User: The target is a bacterial citrate lyase acyl carrier protein: MEIYNKGIAGTLESSDAMITVEPNESGIELYVDSVVMNVYGRQIKELILKTLATLEVAKAKVTVIDKGALECTLKARLECAVYRSCDASRKNIPWENI

The starting binder is an antibody Fv: VH: QVQLVQSGAEVKKPGSSVKVSCKASGGSFSSITISWVRQAPGQGLEYLGYIHVFNGYTNYNEKFKGRVTITADKSTSTAYMELSSLRSEDTAVYYCAREVYTVSPGGSGEYVWGQGTMVTVSS VL: DVVMTQSPLSLPVTLGQPASISCRSSQSLLSSFGFTYLNWFQQRPGQSPRRLIYKASNRDSGVPDRFSGSGSGTDFTLKISRVEAEDVGVYYCMQDLNYPWTFGQGTKLEIK

Modelled complex:
């Protein structure tokens, strides 16, 4: 998937995370600020990278502000932010026909 | 391409302090975590701590808490490690290191290490 | 702190023969996210450390396929299928799940 615009998902509420995805010229730039940074900071970063691999995103700037989100919440917010950042594609994906 | 270049060797007296620099190039400095590790002559590797450049968060090995300070200067893309109250057993090669992220099923990248900075503490 | 224990600490090997290094952690390195936070580093004489294996079994970029990592929980192994002259150096396991990150004592690999 190719990132064309800024896409945002999530909130700054407790047990949630706000994830922003933006275009990048080369590779991944990853910014993480988490209330559990010293315990889970590496796991959060690597979950983000694994999820981007699954979505076939090779170039992105990703900002994560985590307020204690579960793994499944982090993944869902990232997926949503990625899809929102791709909506400028000329390909209107027929989601309803899949 | 990502590189870490450290400051040159230093000779220090006991009780003084040393500040080692680590200049990063390639990629965005604000997105990285710089870790510091040392190796005494003929010994294994020992972790000192890190700085997360984005928000300035630091974490230190409790063994060195109170003596180690890790900082970063975004304007020069340089991290620093300062060790105070030096003792002869602080004689070591000091390394900075960072992870270079790649998108992979494993969710990790390579470590890039600086060339090392020899710090000798002698009377 | 998580204690990392390597064996052997000295490993003389004949060129072309296999080598195996064990590492044991004092607690599980499996995270709640399902990642296993065990790394293997190689340090050739006079050089900075280089990561060979991350997450127990994944080879880093540019690492020859004669290097392999395995294990789970608390018990891990680095294997070299056929030792070459360039493999001389010290090998460290390292955990990066819990702070402070900790290293094994090192295993010195030599050609006998």
């Amino acid at each position: 998937m190719e990132i064309y615009n800024k896409g945002i998902a999530g909130t700054l509420e407790s047990s949630d995370a706000m994830i922003t995805v933006e275009p990048n010229e080369s590779g991944i730039e990853l910014y993480v600020d988490s209330v559990v940074m010293n315990v889970y900071g590496r796991q959060i970063k690597e979950l983000i990278l694994k999820t981007l691999a699954t979505l076939e995103v090779a170039k992105a700037k990703v900002t994560v502000i985590d307020k204690g989100a579960l793994e499944c919440t982090l993944k869902a917010r990232l997926e949503c932010a990625v899809y929102r950042s791709c909506d400028a594609s000329r390909k209107n994906i027929p989601w309803e026909n899949i | 391409q990502v590189q870490l270049v450290q400051s040159g060797a230093e000779v220090k007296k006991p009780g003084s302090s040393v500040k080692v620099s680590c200049k990063a190039s390639g990629g965005s400095f604000s997105s990285i975590t710089i870790s510091w590790v040392r190796q005494a002559p003929g010994q294994g590797l020992e972790y000192l701590g890190y700085i997360h450049v984005f928000n300035g968060y630091t974490n230190y090995n409790e063994k060195f808490k109170g003596r180690v300070t890790i900082t970063a200067d975004k304007s020069t893309s340089t991290a620093y490690m300062e060790l105070s109250s030096l003792r002869s057993e602080d004689t070591a090669v000091y390394y900075c290191a960072r992870e270079v992220y790649t998108v992979s099923p494993g969710g990790s990248g390579e470590y890039v290490w600086g060339q090392g900075t020899m710090v000798t503490v002698s009377s | 702190d998580v204690v990392m224990t390597q064996s052997p600490l000295s490993l003389p090997v004949t060129l072309g023969q296999p080598a195996s290094i064990s590492c044991r952690s004092s607690q599980s390195l499996l995270s709640s996210f399902g990642f296993t936070y065990l790394n293997w580093f190689q340090q050739r004489p006079g050089q900075s450390p280089r990561r060979l294996i991350y997450k127990a079994s994944n080879r880093d970029s540019g690492v020859p396929d004669r290097f392999s990592g395995s294990g789970s929980g608390t018990d891990f192994t680095l294997k070299i299928s056929r030792v070459e002259a360039e493999d001389v150096g010290v090998y460290y396991c390292m955990q990066d799940l819990n702070y402070p990150w900790t290293f094994g004592q090192g295993t010195k690999l030599e050609i006998k």

Where does it sit?

Advisor: It lies along the target helix carrying Arg42, Lys45 and Glu46, with the heavy chain also covering the strand residues from Ile28 to Asp33. Binder residues take H: for heavy or L: for light, target residues have no prefix, and numbering is sequential along each chain. All structures, and all verdicts on whether binding improves, weakens or holds, are computed rather than measured. Each variant is compared with the baseline, the best design so far.

User: What happens with H:Ser104Tyr and L:Tyr37Trp together?

Advisor: H:Ser104 in CDR-H3 grazes Leu49, Lys50 and Ala53, while L:Tyr37 in CDR-L1 rests against Arg42 and Gln43 and hydrogen-bonds to Glu46. The variant is a poorer predicted binder, so the start remains the baseline. No reliable pose emerges. The larger rings may crowd the helix, but neither swap can be blamed alone.

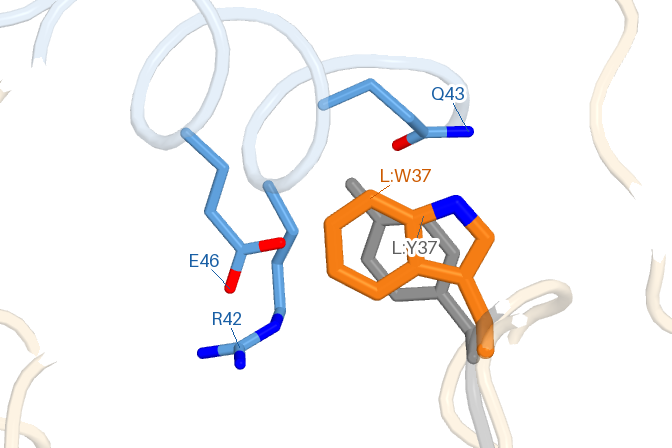
L:Tyr37Trp laid onto the earlier pose near Arg42, Gln43 and Glu46, with the old side chain gray, the new one orange and target residues blue. The close-ups each come from a single predicted structure, whose polar contacts are dashed; some don't hold up in repeat predictions, and the text doesn't count them.

User: And H:Thr33Gln?

Advisor: H:Thr33 in CDR-H1 hydrogen-bonds to Lys45. Predicted affinity falls with the swap. The model cannot place this variant with confidence, so it is only a guess that glutamine is too long for the space beside the lysine.

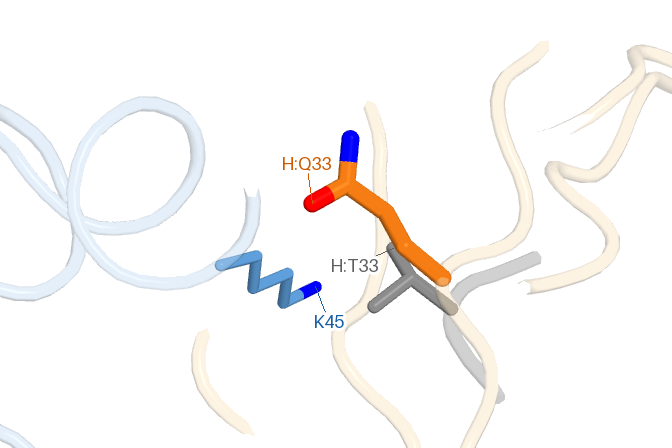
H:Thr33Gln beside target Lys45.

User: What about H:Val103Pro?

Advisor: H:Val103 in CDR-H3 sits on a hydrophobic patch formed by Ile28, Leu52 and Ala53. The variant is a far better predicted binder and becomes the baseline. Proline covers the same patch, while H:Ser104 gains a backbone hydrogen bond with Leu49 and H:Tyr101 reaches Ile28. The ring probably holds the loop in a shape that fits, outweighing the loss of the bonds from H:Glu99 and H:Tyr111 to Arg42.

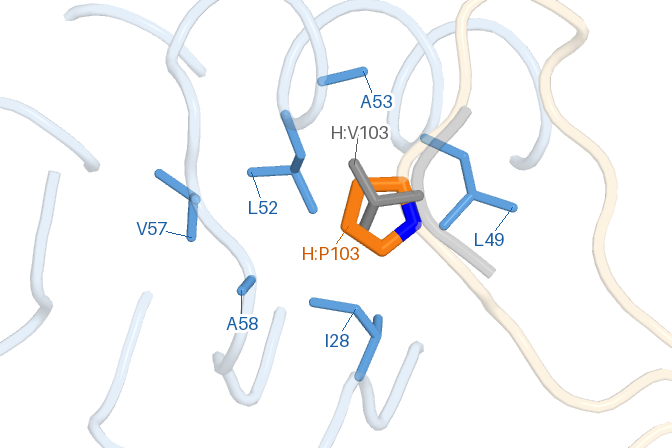
H:Val103Pro among target residues including Ile28, Leu49, Leu52 and Ala53.

User: How does H:Ser104Asn with L:Lys55Leu fare?

Advisor: H:Ser104 has that backbone bond with Leu49, and L:Lys55 in CDR-L2 forms a salt bridge with Glu46. The pair is predicted to be very damaging and is dropped. Its pose is uncertain. Leucine cannot balance the charge of Glu46, a plausible cause, though asparagine might also disturb the heavy-chain loop.

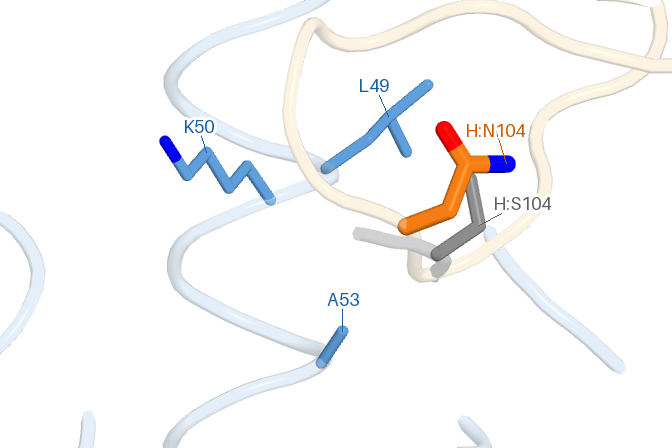
H:Ser104Asn laid onto the earlier pose near Leu49, Lys50 and Ala53.

User: What does H:Phe54Ala do?

Advisor: H:Phe54 in CDR-H2 lies across Tyr31, Val32 and Asp33. The swap is predicted to be tolerated, with no clear gain, so the baseline stays. Alanine makes no lasting contact and H:Ser28 lets go of the strand, but L:Ser31 gains a hydrogen bond to Gln43. Either the ring contributes little or light-chain contacts compensate.

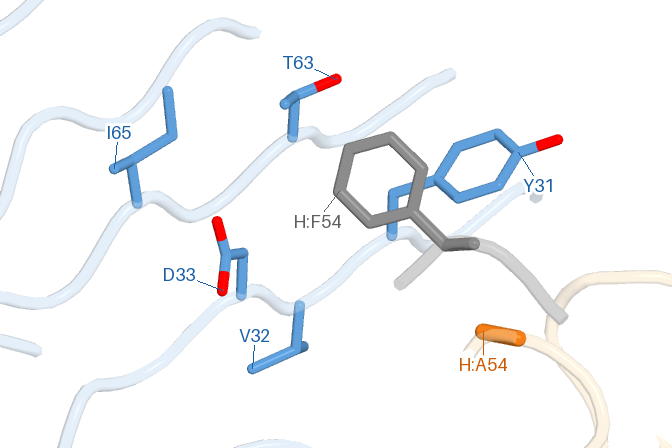
H:Phe54Ala with target residues including Tyr31, Val32 and Asp33.

User: And L:Trp101Met?

Advisor: L:Trp101 in CDR-L3 leans against Arg42. By the model, this variant is less likely to bind. Methionine only brushes the arginine, and L:Leu97 loses its backbone hydrogen bond there. A broad aromatic face probably suits arginine's flat, charged group better than a flexible chain does.

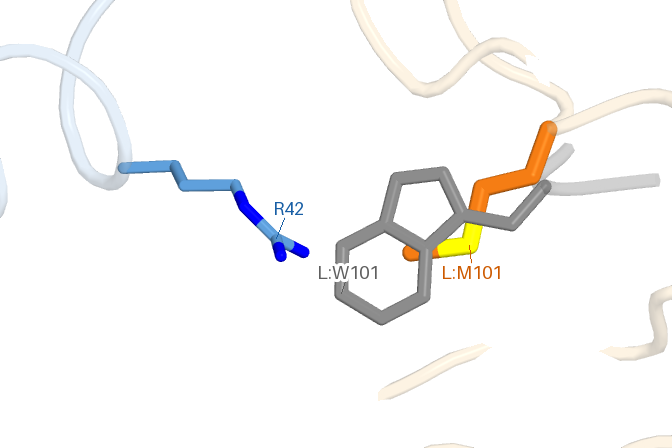
L:Trp101Met beside target Arg42.

User: How about H:Ser30Trp?

Advisor: H:Ser30 in CDR-H1 makes only glancing contact with Tyr31. The variant is far inferior by the score. Tryptophan does settle against Tyr31, but H:Ser28 loses its hydrogen bond to that residue and H:Phe54 leaves Val32. The added bulk seems to displace its neighbours along the strand.

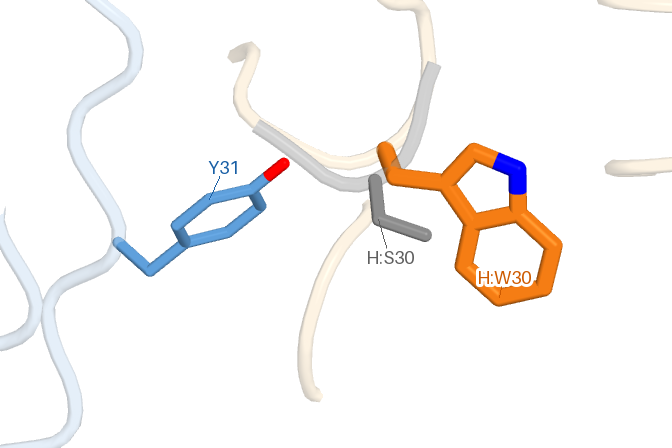
H:Ser30Trp beside target Tyr31.

User: What follows from H:His52Ile?

Advisor: H:His52 in CDR-H2 touches Met37 and hydrogen-bonds to the backbone of Val32. Predicted affinity falls sharply. Isoleucine keeps the Met37 contact, but its side chain cannot hydrogen-bond, and CDR-H3 loses its Ile28 contact and its backbone bond with Leu49. Histidine likely helps align the heavy chain on the strand.

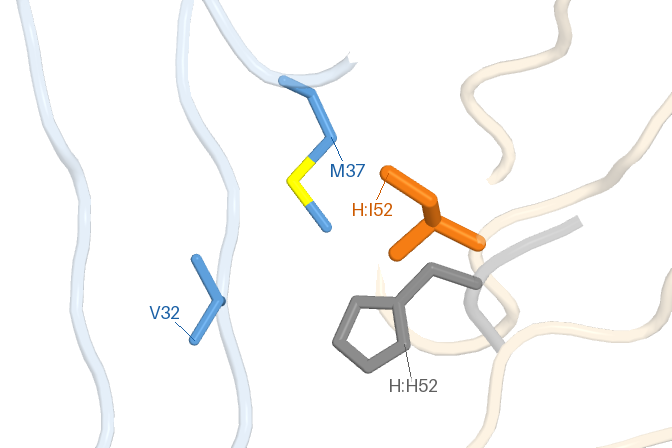
H:His52Ile near Val32 and Met37, with the old binder laid onto the new pose.

User: What about H:Pro103Ala plus H:Ser108Asn?

Advisor: Both are in CDR-H3, where H:Pro103 covers Ile28, Leu52 and Ala53, and H:Ser108 skims Leu49. This is a much poorer predicted binder, with no dependable pose. Alanine offers less rigidity and hydrophobic surface than proline, which could explain it, but the asparagine's share is unknown.

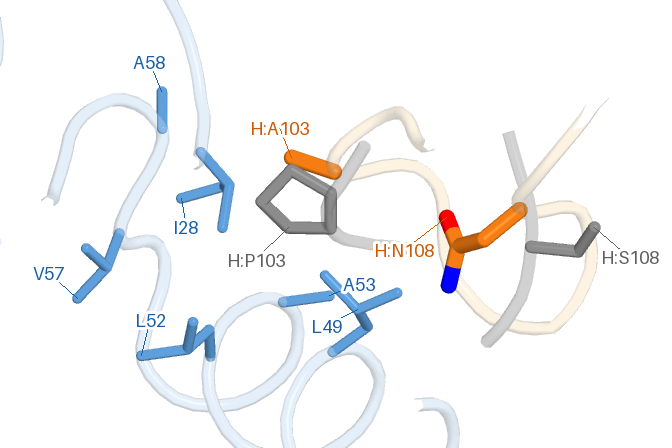
H:Pro103Ala and H:Ser108Asn with target residues including Ile28, Leu49, Leu52 and Ala53.

User: And H:Tyr101Phe with L:Tyr37Asp?

Advisor: H:Tyr101 in CDR-H3 nestles against Ile28, Leu30 and Leu49, while L:Tyr37 touches Arg42 and hydrogen-bonds to Glu46. Predicted affinity is about unchanged, and neither swap is kept. Phenylalanine retains the hydrophobic contacts and adds Lys45, suggesting that the ring matters more than the hydroxyl. Aspartate puts a negative charge near Glu46, and the contacts do not clearly explain why the pair escapes a penalty.

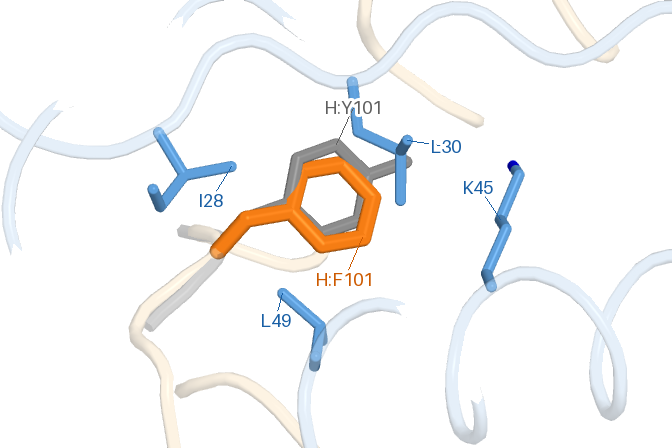
H:Tyr101Phe among target Ile28, Leu30, Lys45 and Leu49.

User: How does H:Thr33Asp fare?

Advisor: In the current baseline, H:Thr33 has no consistent target contact. The swap is predicted to be advantageous and is carried forward. Aspartate forms a salt bridge with Lys45, while L:Phe33 picks up Leu74 and L:Phe35 picks up Leu47. Given the earlier glutamine result, a short, negatively charged side chain appears to suit this position.

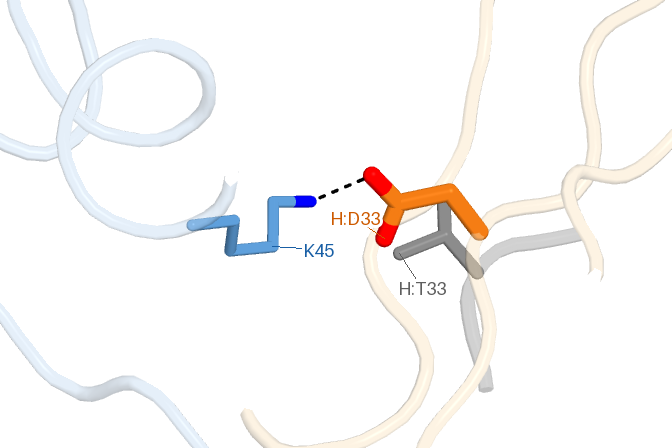
H:Thr33Asp beside target Lys45.

User: What happens with H:Pro103Tyr and L:Phe33Met?

Advisor: H:Pro103 occupies its hydrophobic patch, and L:Phe33 in CDR-L1 is tucked among Tyr40, Gln43, Ile44, Leu47, Glu71 and Leu74. The model rates this variant much less likely to bind. Tyrosine keeps only Ala53. Methionine lies against Glu46, Leu47 and Glu71, with a backbone hydrogen bond to Lys50. Both swaps give up hydrophobic contacts, so either could be responsible.

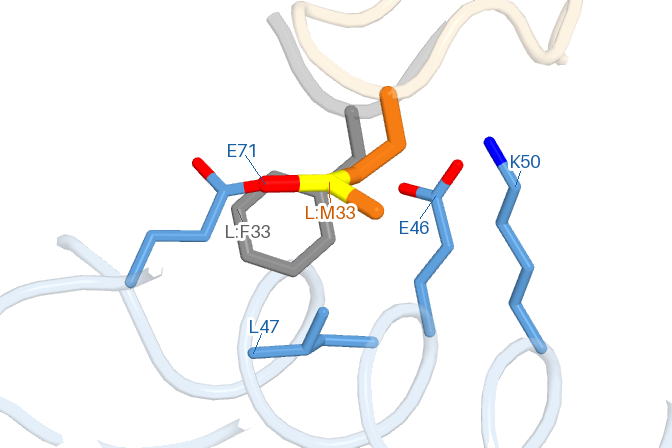
L:Phe33Met near Glu46, Leu47, Lys50 and Glu71, with the old binder laid onto the new pose.

User: What about L:Trp101Pro?

Advisor: The baseline's tryptophan still rests on Arg42. The variant is inferior by the score. Proline scarcely reaches the arginine, and H:His52 loses contact with Lys45. As with methionine, the missing aromatic face is the likely cost.

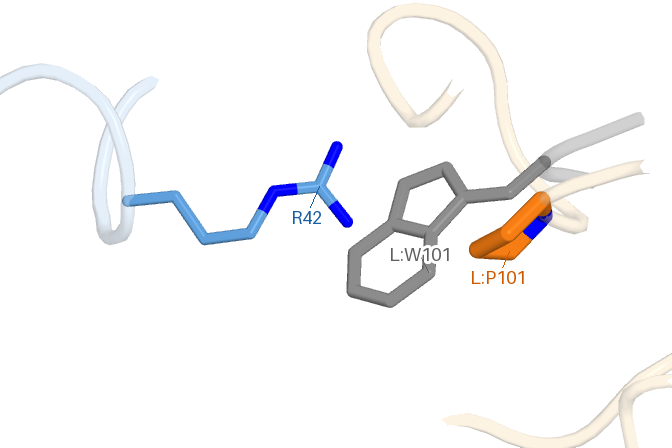
L:Trp101Pro beside target Arg42.

User: And H:Ile32Ser together with H:Val100Leu?

Advisor: Neither H:Ile32 in CDR-H1 nor H:Val100 in CDR-H3 touches the target persistently. Predicted affinity rises, and both swaps join the baseline. The new residues make no lasting contact either, but H:Ser31 gains a hydrogen bond to the backbone of Leu30, and H:Tyr101 trades Ile28 for Lys45. The effect is probably indirect, through loop shape, and cannot be assigned to either swap.

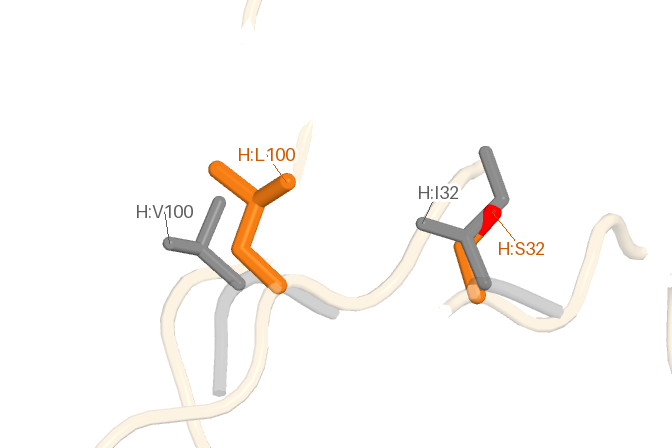
H:Ile32Ser and H:Val100Leu, with no target residue close enough to be drawn.

User: What does L:Phe33Val do?

Advisor: L:Phe33 fills its site among Tyr40, Ile44, Leu47, Glu71 and Leu74, and has a backbone hydrogen bond to Gln43. The swap is predicted to be severely damaging. Valine merely grazes Glu71, and nearby L:Ser31 and L:Phe35 lose interactions with the helix. Valine is presumably too short to fill the site, and this single swap points to the phenylalanine mattering in its own right.

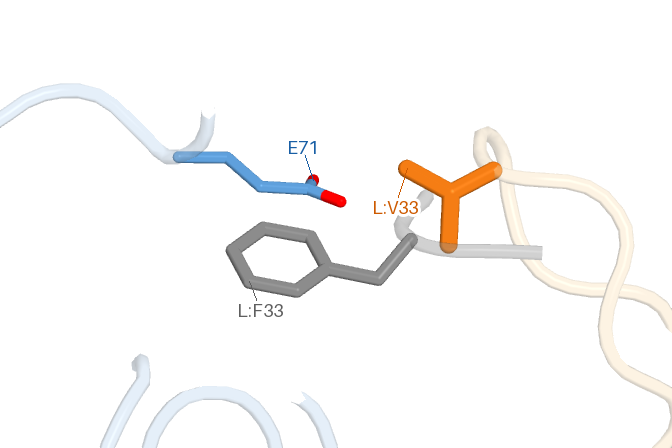
L:Phe33Val near Glu71, with the old binder laid onto the new pose.

User: How about H:Tyr57Gly?

Advisor: H:Tyr57 in CDR-H2 covers Met37 and Asn38. The variant is a far poorer predicted binder. Glycine has no stable contact, and the backbone hydrogen bonds involving Leu30 and Leu49 disappear, although new bonds form to Lys45 and Arg42. Removing the ring probably costs packing and may loosen the loop.

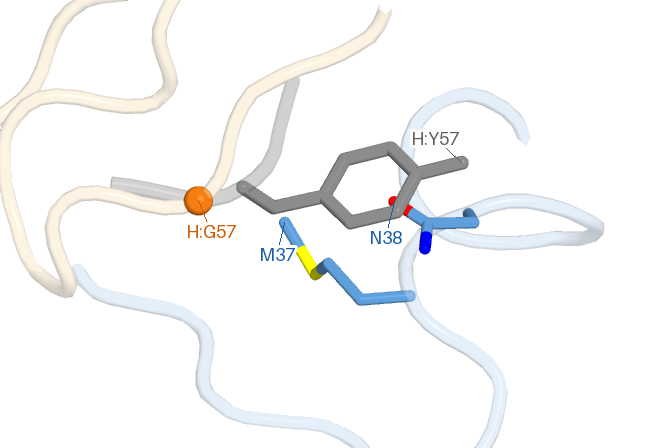
H:Tyr57Gly beside target Met37 and Asn38.

User: Which design is best overall?

Advisor: The one carrying H:Ile32Ser, H:Thr33Asp, H:Val100Leu and H:Val103Pro. It is a far better predicted binder than the start, and its interface is modelled with confidence.

Its sequence is: VH: QVQLVQSGAEVKKPGSSVKVSCKASGGSFSSSDISWVRQAPGQGLEYLGYIHVFNGYTNYNEKFKGRVTITADKSTSTAYMELSSLRSEDTAVYYCARELYTPSPGGSGEYVWGQGTMVTVSS VL: DVVMTQSPLSLPVTLGQPASISCRSSQSLLSSFGFTYLNWFQQRPGQSPRRLIYKASNRDSGVPDRFSGSGSGTDFTLKISRVEAEDVGVYYCMQDLNYPWTFGQGTKLEIK

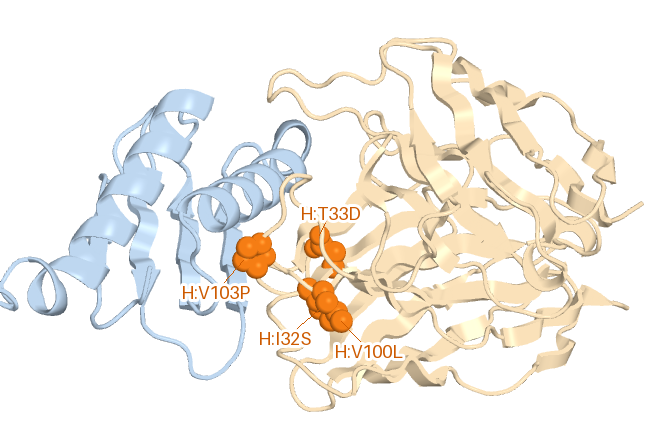
The whole final complex, with the target pale blue, the binder pale orange and side chains that differ from the start as orange spheres.

User: What does this target want from a binder?

Advisor: The predictions favor proline at H:103 on the Ile28, Leu52 and Ala53 patch, and a short acidic side chain at H:33 facing Lys45. They favor aromatic rings along the helices: L:Phe33 by Leu47 and Leu74, H:Tyr57 over Met37, and L:Trp101 against Arg42. H:52 does better as histidine, able to hydrogen-bond to the Val32 backbone. Support for L:Lys55 opposite Glu46, and for H:Ser32 with H:Leu100, comes only from paired swaps.

The model leaves room for change at H:54, and at H:101 and L:37 in combination. It argues against tryptophan's bulk at H:30, glutamine at H:33, a purely hydrophobic residue at H:52, and removing the rings at L:33, H:57 or L:101.